# Fitting a helical minibinder to an antifreeze protein

This site on an antifreeze protein poses a problem of mixed chemistry. Its strands expose valine, leucine and isoleucine among small polar residues, beside a proline-rich loop. A binder has to cover the nonpolar groups without leaving their polar neighbours short of hydrogen bonds.

The target sequence: MKLFNTSTIVSTLIISLLFGLPGQDSLLAAGPATVNLGTAGNFVILAKTGISTTGNTSIVGDIGISPAAASYITGFALTLPSASAFSTSATVIGKVYAPGYADPTPANLTTAVSDMQTAYTDAAGRTNPTATELGAGNIGGMTIAPGLYKWSTGVTIPSDVTLSGSAGDVWVFQIAQNLNLSSATKIVLSGGAQAGNIFWVVAGQTTIGTTALFNGNILDQTAIVLNTGAILNGRALAQTAVTLDSNSVIMPPSPAPAPATPATGATPATSSSGTSTPATSATPAVPATPSSSSDSDRRIVLQAQLE

The starting binder, 69 residues with two helices facing the site: QEFFDEEEFQQVLEALRKEIKRLEKKKEKLKKDDDDDEDEEEVEKQLEKMEIILKQYEKQYEEYKKAQQ

Backbone model:
Amino acid sequence: MKLFNTSTIVSTLIISLLFGLPGQDSLLAAGPATVNLGTAGNFVILAKTGISTTGNTSIVGDIGISPAAASYITGFALTLPSASAFSTSATVIGKVYAPGYADPTPANLTTAVSDMQTAYTDAAGRTNPTATELGAGNIGGMTIAPGLYKWSTGVTIPSDVTLSGSAGDVWVFQIAQNLNLSSATKIVLSGGAQAGNIFWVVAGQTTIGTTALFNGNILDQTAIVLNTGAILNGRALAQTAVTLDSNSVIMPPSPAPAPATPATGATPATSSSGTSTPATSATPAVPATPSSSSDSDRRIVLQAQLE
Amino acid sequence: QEFFDEEEFQQVLEALRKEIKRLEKKKEKLKKDDDDDEDEEEVEKQLEKMEIILKQYEKQYEEYKKAQQ
């Protein structure tokens, strides 16, 4: 079929060509639009009531708590210099923030916790899922393409699960009850899948089993528990508490933006960092920039730890 | 504001390499003490998973560099 002479037909073919090549790495974004974390995305751990660890924990990224005070961050041996906006810990490559610290920290944390609540509500409220009740709540052993997945139950991962896709592809998992990743089990990223583009939206508690590897950002309405030696490659963003025991928690670097792919004779009008749907009013070009000061603070923290 | 920061990527890679070296040293100390085989096995599982993460970010960084060139 030759479609050279009508804008509508050319536009339709261009869209089809952009989507019609499965198995290609990199240039095609699939799945839902990303979840805009706002300034909550500047934190690897953000919680409202408590952040605790036992054993030897290693954190890469910033930690925040609000409205609970710094005394509810336990096991980190925090050091707060006089009049400082943040504290430090030998177990954290990053800065630790609490509402009793110097300006601008109290206001920044209020905004970050508000953005976390907004991100949860957006992600949990998305409609038209790619699949519902996948695996009847047991997704162990599956390979899962980018998409929006919804359960009215909890989800268990008793054996490795693979998230297979390209750079820029997004997964959103809407889980109405608990999420449990079994001990020694991995979430495996295949192809170009990136942890920063994976969102686990959990109404109940998330539990990451002993020595397990969890990939993705966790937006939890309640608590996140990492059992002994578990590794989180992603963010722990909890409406109550985050509990750790000898864990490594690593904030993903910002993903590469999806390249604009100019079609022959027609230029895409929008950036496509992830697939955006116009129904949300979310900025389609990029997950909304966090406030620029928050991005600068995150870079400064990493730089200071390396020097 | 679109954000992809090579400096941030390099900082994460460096932090991962440092943590892997720390775990390797911990594993070597546990080998010298044969009474703690379960603790050595736990450290080995952590190392395996940390190396998976490091390799994933190294691949992602190399693909970023190619796209920028």
């Amino acid at each position: 079929m030759k479609l050279f002479n009508t804008s509508t037909i050319v536009s339709t073919l261009i869209i089809s060509l952009l989507f019609g090549l499965p198995g290609q790495d990199s240039l095609l974004a699939a799945g839902p639009a990303t979840v805009n974390l706002g300034t909550a995305g500047n934190f690897v751990i953000l919680a409202k009531t408590g952040i605790s660890t036992t054993g030897n924990t290693s954190i890469v990224g910033d930690i925040g708590i609000s409205p609970a005070a710094a005394s509810y961050i336990t096991g980190f041996a925090l050091t707060l210099p006089s009049a400082s906006a943040f504290s430090t810990s030998a177990t954290v490559i990053g800065k630790v923030y609490a509402p009793g610290y110097a300006d601008p920290t109290p206001a920044n944390l209020t905004t970050a916790v508000s953005d976390m609540q907004t991100a949860y509500t957006d992600a949990a409220g998305r409609t038209n899922p790619t699949a519902t009740e996948l695996g009847a709540g047991n997704i162990g052993g599956m390979t899962i393409a980018p998409g929006l997945y919804k359960w009215s139950t909890g989800v268990t991962i008793p054996s490795d699960v693979t998230l297979s896709g390209s750079a820029g592809d997004v997964w959103v998992f809407q889980i109405a009850q608990n999420l449990n990743l079994s001990s020694a089990t991995k979430i495996v990223l295949s192809g170009g899948a990136q942890a920063g583009n994976i969102f686990w939206v959990v109404a109940g508690q998330t539990t990451i089993g002993t020595t397990a590897l969890f990939n993705g950002n966790i937006l939890d309405q309640t608590a996140i528990v990492l059992n002994t030696g578990a590794i989180l490659n992603g963010r722990a963003l909890a409406q109550t508490a985050v509990t750790l025991d000898s864990n490594s928690v690593i904030m993903p670097p910002s993903p590469a933006p999806a390249p604009a792919t100019p079609a022959t004779g027609a230029t895409p009008a929008t950036s496509s960092s992830g697939t955006s749907t116009p129904a949300t009013s979310a900025t389609p070009a990029v997950p909304a920039t966090p406030s620029s000061s928050s991005d600068s603070d995150r870079r400064i923290v990493l730089q200071a730890q390396l020097e | 504001q679109e954000f992809f920061d090579e400096e941030e990527f390099q900082q994460v890679l460096e932090a991962l390499r440092k943590e892997i070296k720390r775990l390797e040293k911990k594993k070597e100390k546990l080998k010298k003490d044969d009474d703690d085989d379960e603790d050595e096995e736990e450290v080995e599982k952590q190392l395996e998973k940390m190396e998976i993460i490091l390799k994933q970010y190294e691949k992602q960084y190399e693909e970023y560099k190619k796209a920028q060139q």

All structures and outcomes here are predictions, untested by experiment. Each variant is compared with the parent sequence, the best design up to that point.

## 1. E2→W

E2, in the binder's N-terminal loop, only grazes target V286. Tryptophan here is expected to hurt. The variant has no reliable placement on the target, which so marginal a contact does little to explain.

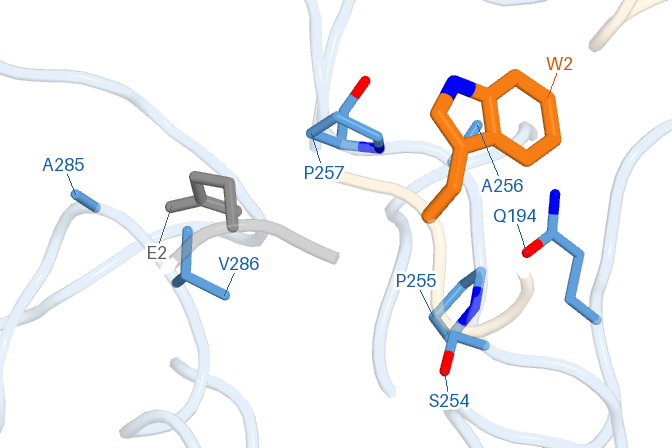
E2→W overlaid on the parent's pose near target P257 and V286, with the old side chain gray, the new one orange and target residues blue. Each close-up shows one of several predicted models, with close polar atoms joined by dashes; the description keeps to bonds found in a majority of the models.

## 2. E2→R

Arginine reverses the charge of the same glutamate beside target V286. Computed binding goes down. Again the docking is uncertain; perhaps this position accommodates large side chains poorly.

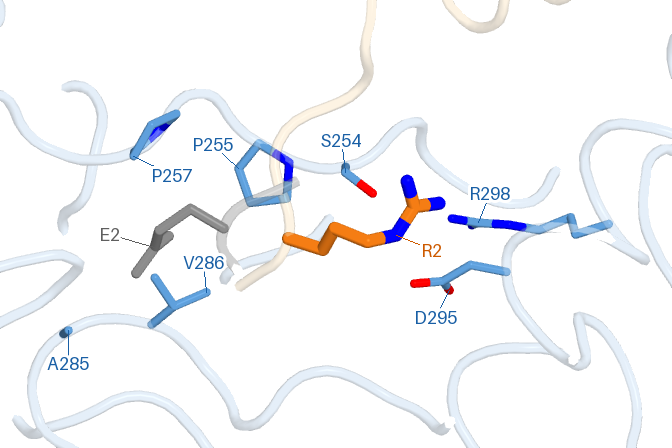
E2→R overlaid on the parent's pose, near target V286, D295 and R298.

## 3. F4→L

Binder F4 lies along the target loop from S254 to P257. Leucine comes out behind in the prediction, with no well-defined binding mode. In this arrangement, a flat ring may cover the prolines better than a branched side chain does.

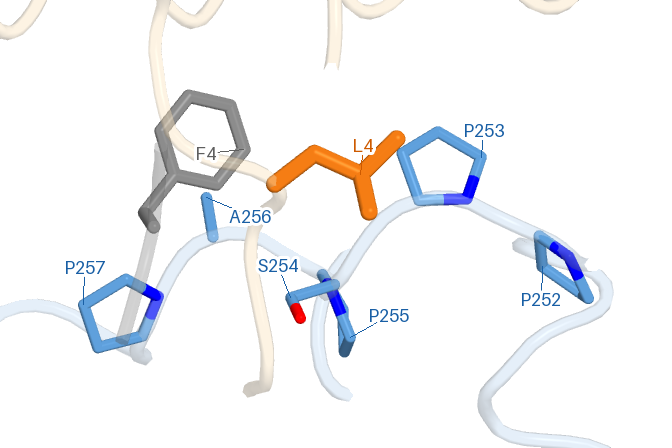
F4→L overlaid on the parent's pose, beside target P252 through P257.

## 4. Y57→R

On binder helix 2, Y57 hydrogen-bonds to target N233 and rests against both it and P253. The substitution is predicted to be deleterious, and the complex becomes uncertain. Arginine can donate hydrogen bonds, but probably cannot reproduce the ring's fit against proline.

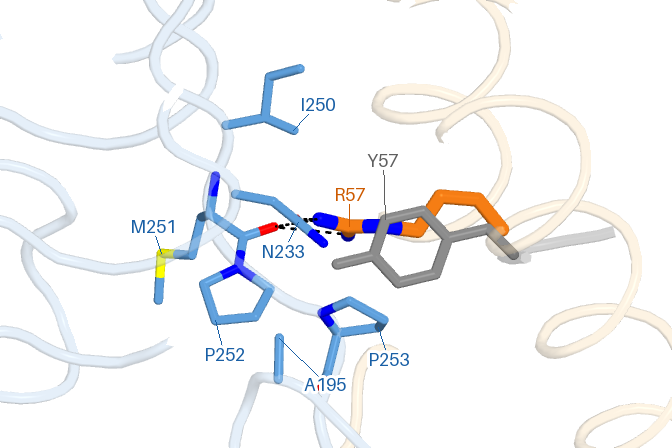
Y57→R with target N233, I250 and P253.

## 5. A15→L

A15, on binder helix 1, sets its methyl group against target V60. With leucine, computed binding falls. No convincing pose emerges, possibly because the helix sits too close to the strand to admit more bulk.

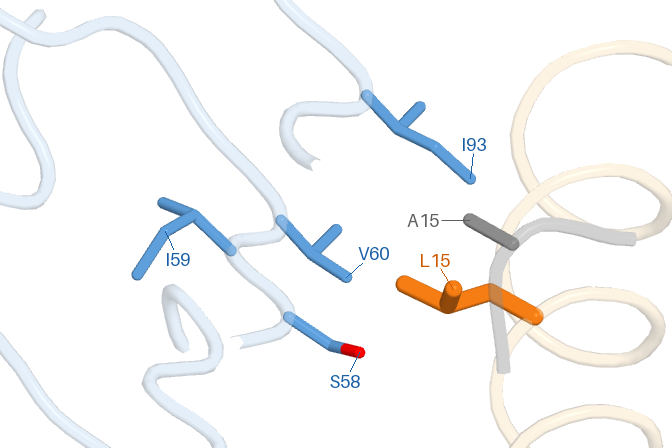
A15→L with target S58, V60 and I93.

## 6. Q10→R

Q10, also on helix 1, makes no lasting contact with the target. Arginine is expected to help, and it joins the parent sequence. R10 has no steady target partner either, so contacts do not explain the gain; it might stabilize the helix through nearby binder glutamates.

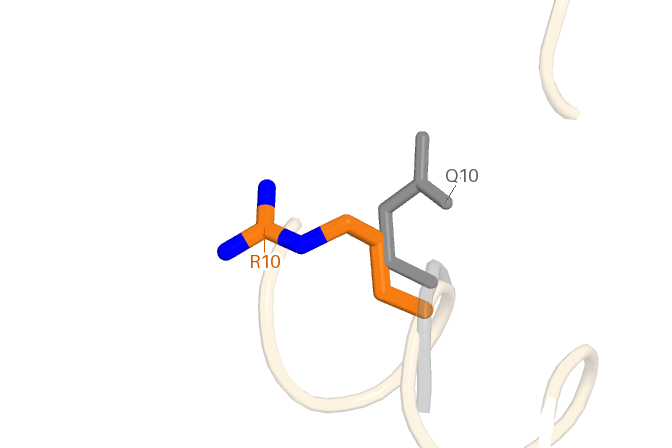
Q10→R, with no target residue near enough to draw.

## 7. Q60→Y

Binder Q60, late in helix 2, leans on Q194 in a target loop. Tyrosine comes out far behind in the prediction. The binder cannot be placed reliably, suggesting that a rigid ring fits poorly where a flexible amide sits.

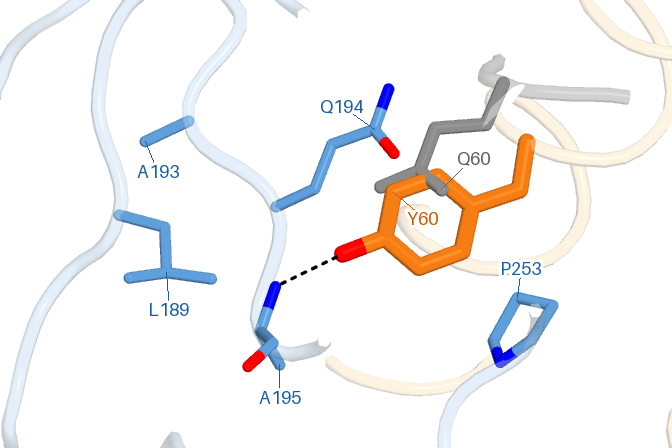
Q60→Y with target L189, Q194 and P253.

## 8. E8→L

In the current parent, E8 on helix 1 hydrogen-bonds to target S254. Leucine lowers computed binding. It only brushes target M251 and P253, while the binder shifts and its K45 leaves target T211. Such light nonpolar contact apparently cannot repay the lost hydrogen bond.

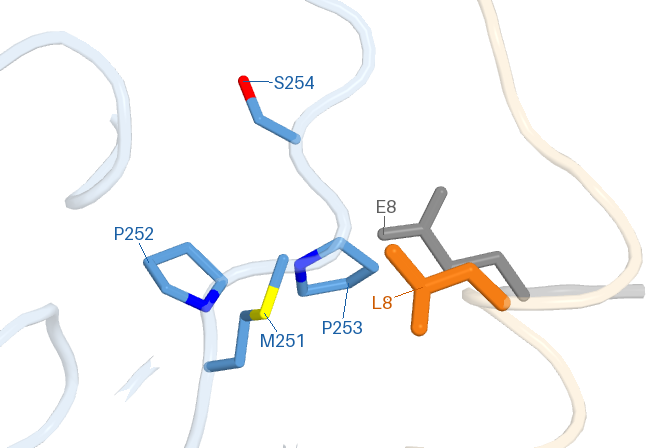
E8→L beside target M251 through S254.

## 9. E19→K

Further along helix 1, E19 hydrogen-bonds to the target strand residues S58 and S248. The charge reversal is expected to hurt. Lysine scarcely reaches either serine, and the pose moves, separating binder V12 from target P253 and binder K45 from target T211. These hydroxyls likely prefer an acceptor, which lysine's amine cannot supply.

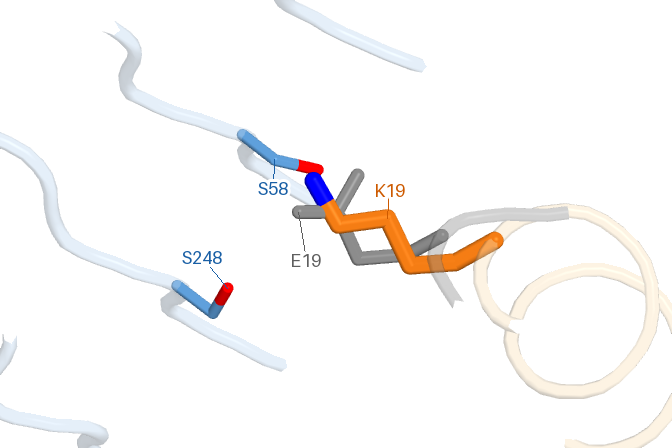
E19→K with target S58 and S248.

## 10. L16→A

Binder L16, on helix 1, covers target I250. Trimming it to alanine is predicted to be deleterious. A16 keeps no steady contact, although binder E19 now packs against target S248 and binder Y57 against I250. Leucine's reach onto the hydrophobic strand seems worth more than these adjustments.

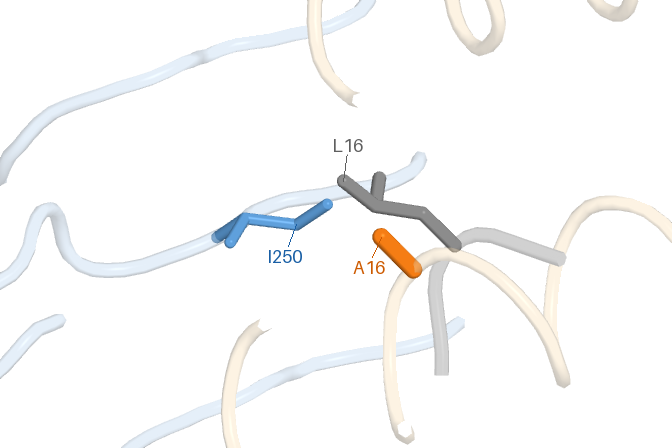
L16→A with target I250.

## 11. I53→A

I53, on binder helix 2, sits against the target's strands at L213 and N233. Computed binding drops sharply with alanine, and no dependable pose remains. Removing the branched side chain probably leaves a cavity in the middle of the interface.

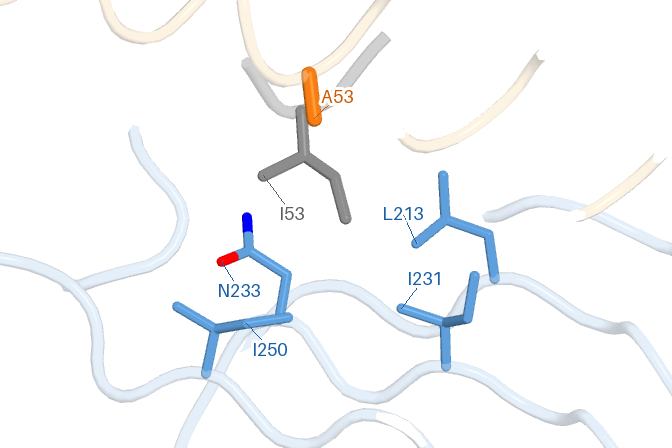
I53→A overlaid on the parent's pose, with target L213, I231, N233 and I250.

## 12. V12→R

V12, on binder helix 1, nestles against target P253. Arginine is expected to hurt badly. It reaches target V60 and M251, hydrogen-bonding to the latter's backbone. In the shifted pose, binder Y57 gains contact with target I250 and M251, and binder Q60 with P253, but binder E19 loses its bond to target S58 and binder K45 leaves target T211. The long, charged side chain seems to win its contacts by displacing a better arrangement.

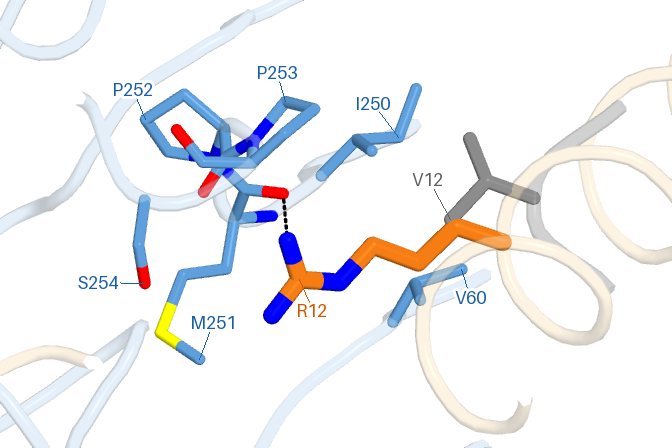
V12→R with target V60, M251 and P253.

## 13. E42→Q

Binder E42, on helix 2, touches T211 in a target loop, and glutamine keeps its shape while removing its charge. This variant comes out far ahead in the prediction and becomes the parent sequence, retaining R10. Q42 still touches T211, but the binder repositions and its Y64 meets target P257. A neutral amide may be cheaper to shield from water than a carboxylate, and the new ring contact may contribute too.

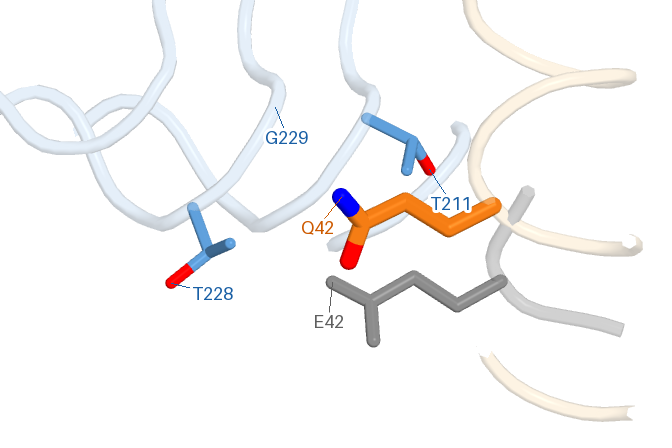
E42→Q with target T211, T228 and G229.

## 14. Y57→S

Binder Y57 still bridges target N233 and P253; serine keeps a hydroxyl but drops the ring. The change is predicted to be strongly deleterious, leaving the docking unresolved. Together with the arginine result, this suggests that the ring both supplies packing and carries the hydroxyl out to N233.

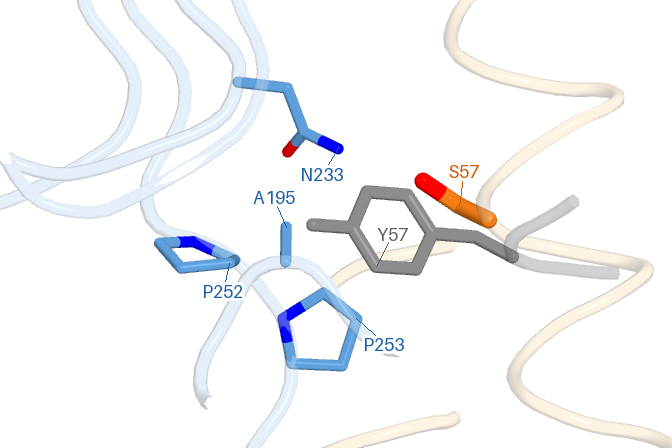
Y57→S with target A195, N233 and P253.

## 15. F3→V

F3, in the binder's N-terminal loop, now only skims target S254. Computed binding is about the same with valine, so the parent stands. The pose shifts, yet V3 touches S254 just as lightly, implying that the ring adds little.

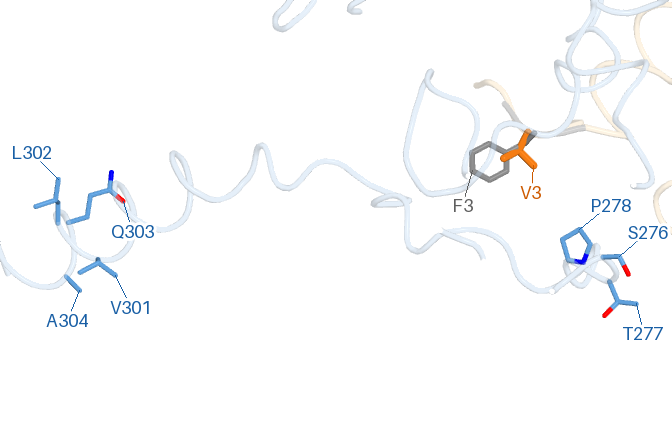
F3→V with target S276 to P278 and V301 to A304.

## 16. E2→Q

Binder E2 has no persistent target contact in this parent. Glutamine is predicted to be neutral and is not kept. As the pose adjusts, Q2 meets target P257 while binder Y64 loses it, plausibly an even trade. Unlike tryptophan and arginine, glutamine also preserves the original size.

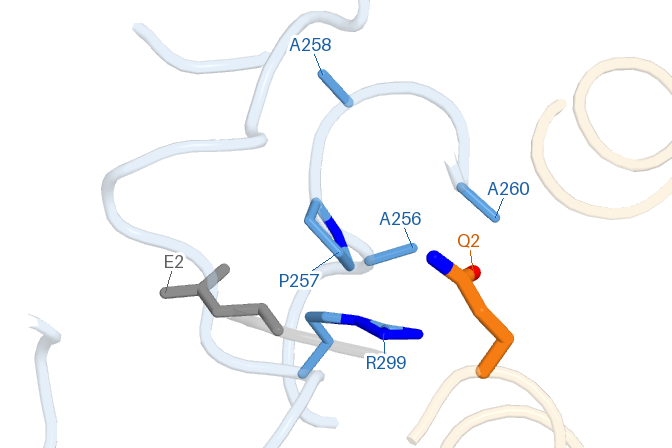
E2→Q near target A256, P257 and R299, with the parent overlaid on the variant's pose.

## 17. F4→M

Binder F4 no longer holds steadily to the target. Methionine comes out level in the prediction, leaving the parent unchanged. It grazes target S292, and in the altered pose binder E8 hydrogen-bonds to the target's S254 backbone and binder E19 to target S248, while binder Y64 leaves target P257. The contrast with leucine may reflect the different parent, since that substitution removes a ring still engaged with the loop.

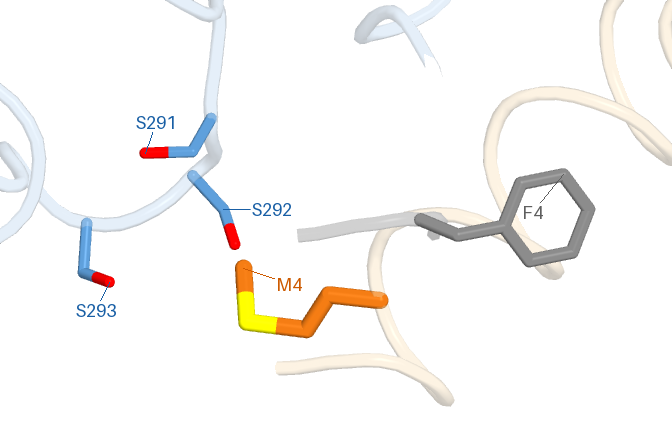
F4→M near target S291 to S293, with the parent overlaid on the variant's pose.

## The resulting design

The best design is Q10→R + E42→Q, with a confidently modelled interface and computed binding far above that of the start.

Its sequence: QEFFDEEEFRQVLEALRKEIKRLEKKKEKLKKDDDDDEDEEQVEKQLEKMEIILKQYEKQYEEYKKAQQ

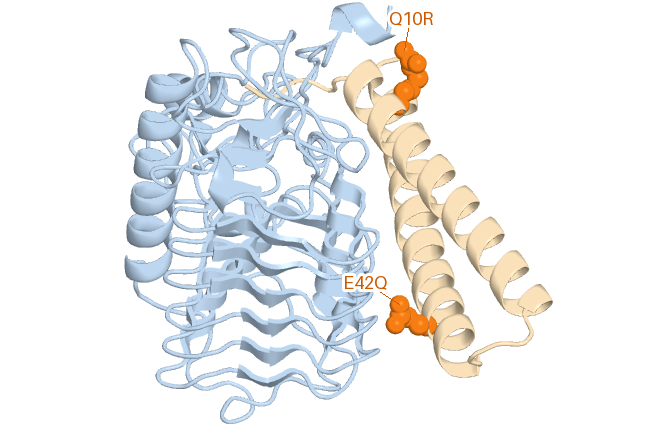
The whole complex, with the target pale blue, the binder pale orange and the side chains of Q10→R + E42→Q as orange spheres.

## What this target wants

The predictions favor substantial aliphatic side chains at binder positions 16 and 53, over target I250 and L213, and tyrosine at 57, spanning target N233 and P253. Compact nonpolar residues suit binder positions 12 and 15. Binder Q46, K49, M50 and I52 also line the modelled interface, though no variant probes them.

Around this core, they favor glutamates at binder positions 8 and 19, facing target serines, and glutamines at 42 and 60. Arginine at 10 is expected to help without steady contact, while the N-terminal loop yields no predicted gain. The changes to avoid, on this evidence, are shrinking the core side chains, adding bulk at 2, 12, 15 or 60, and removing the acceptors that face the serines.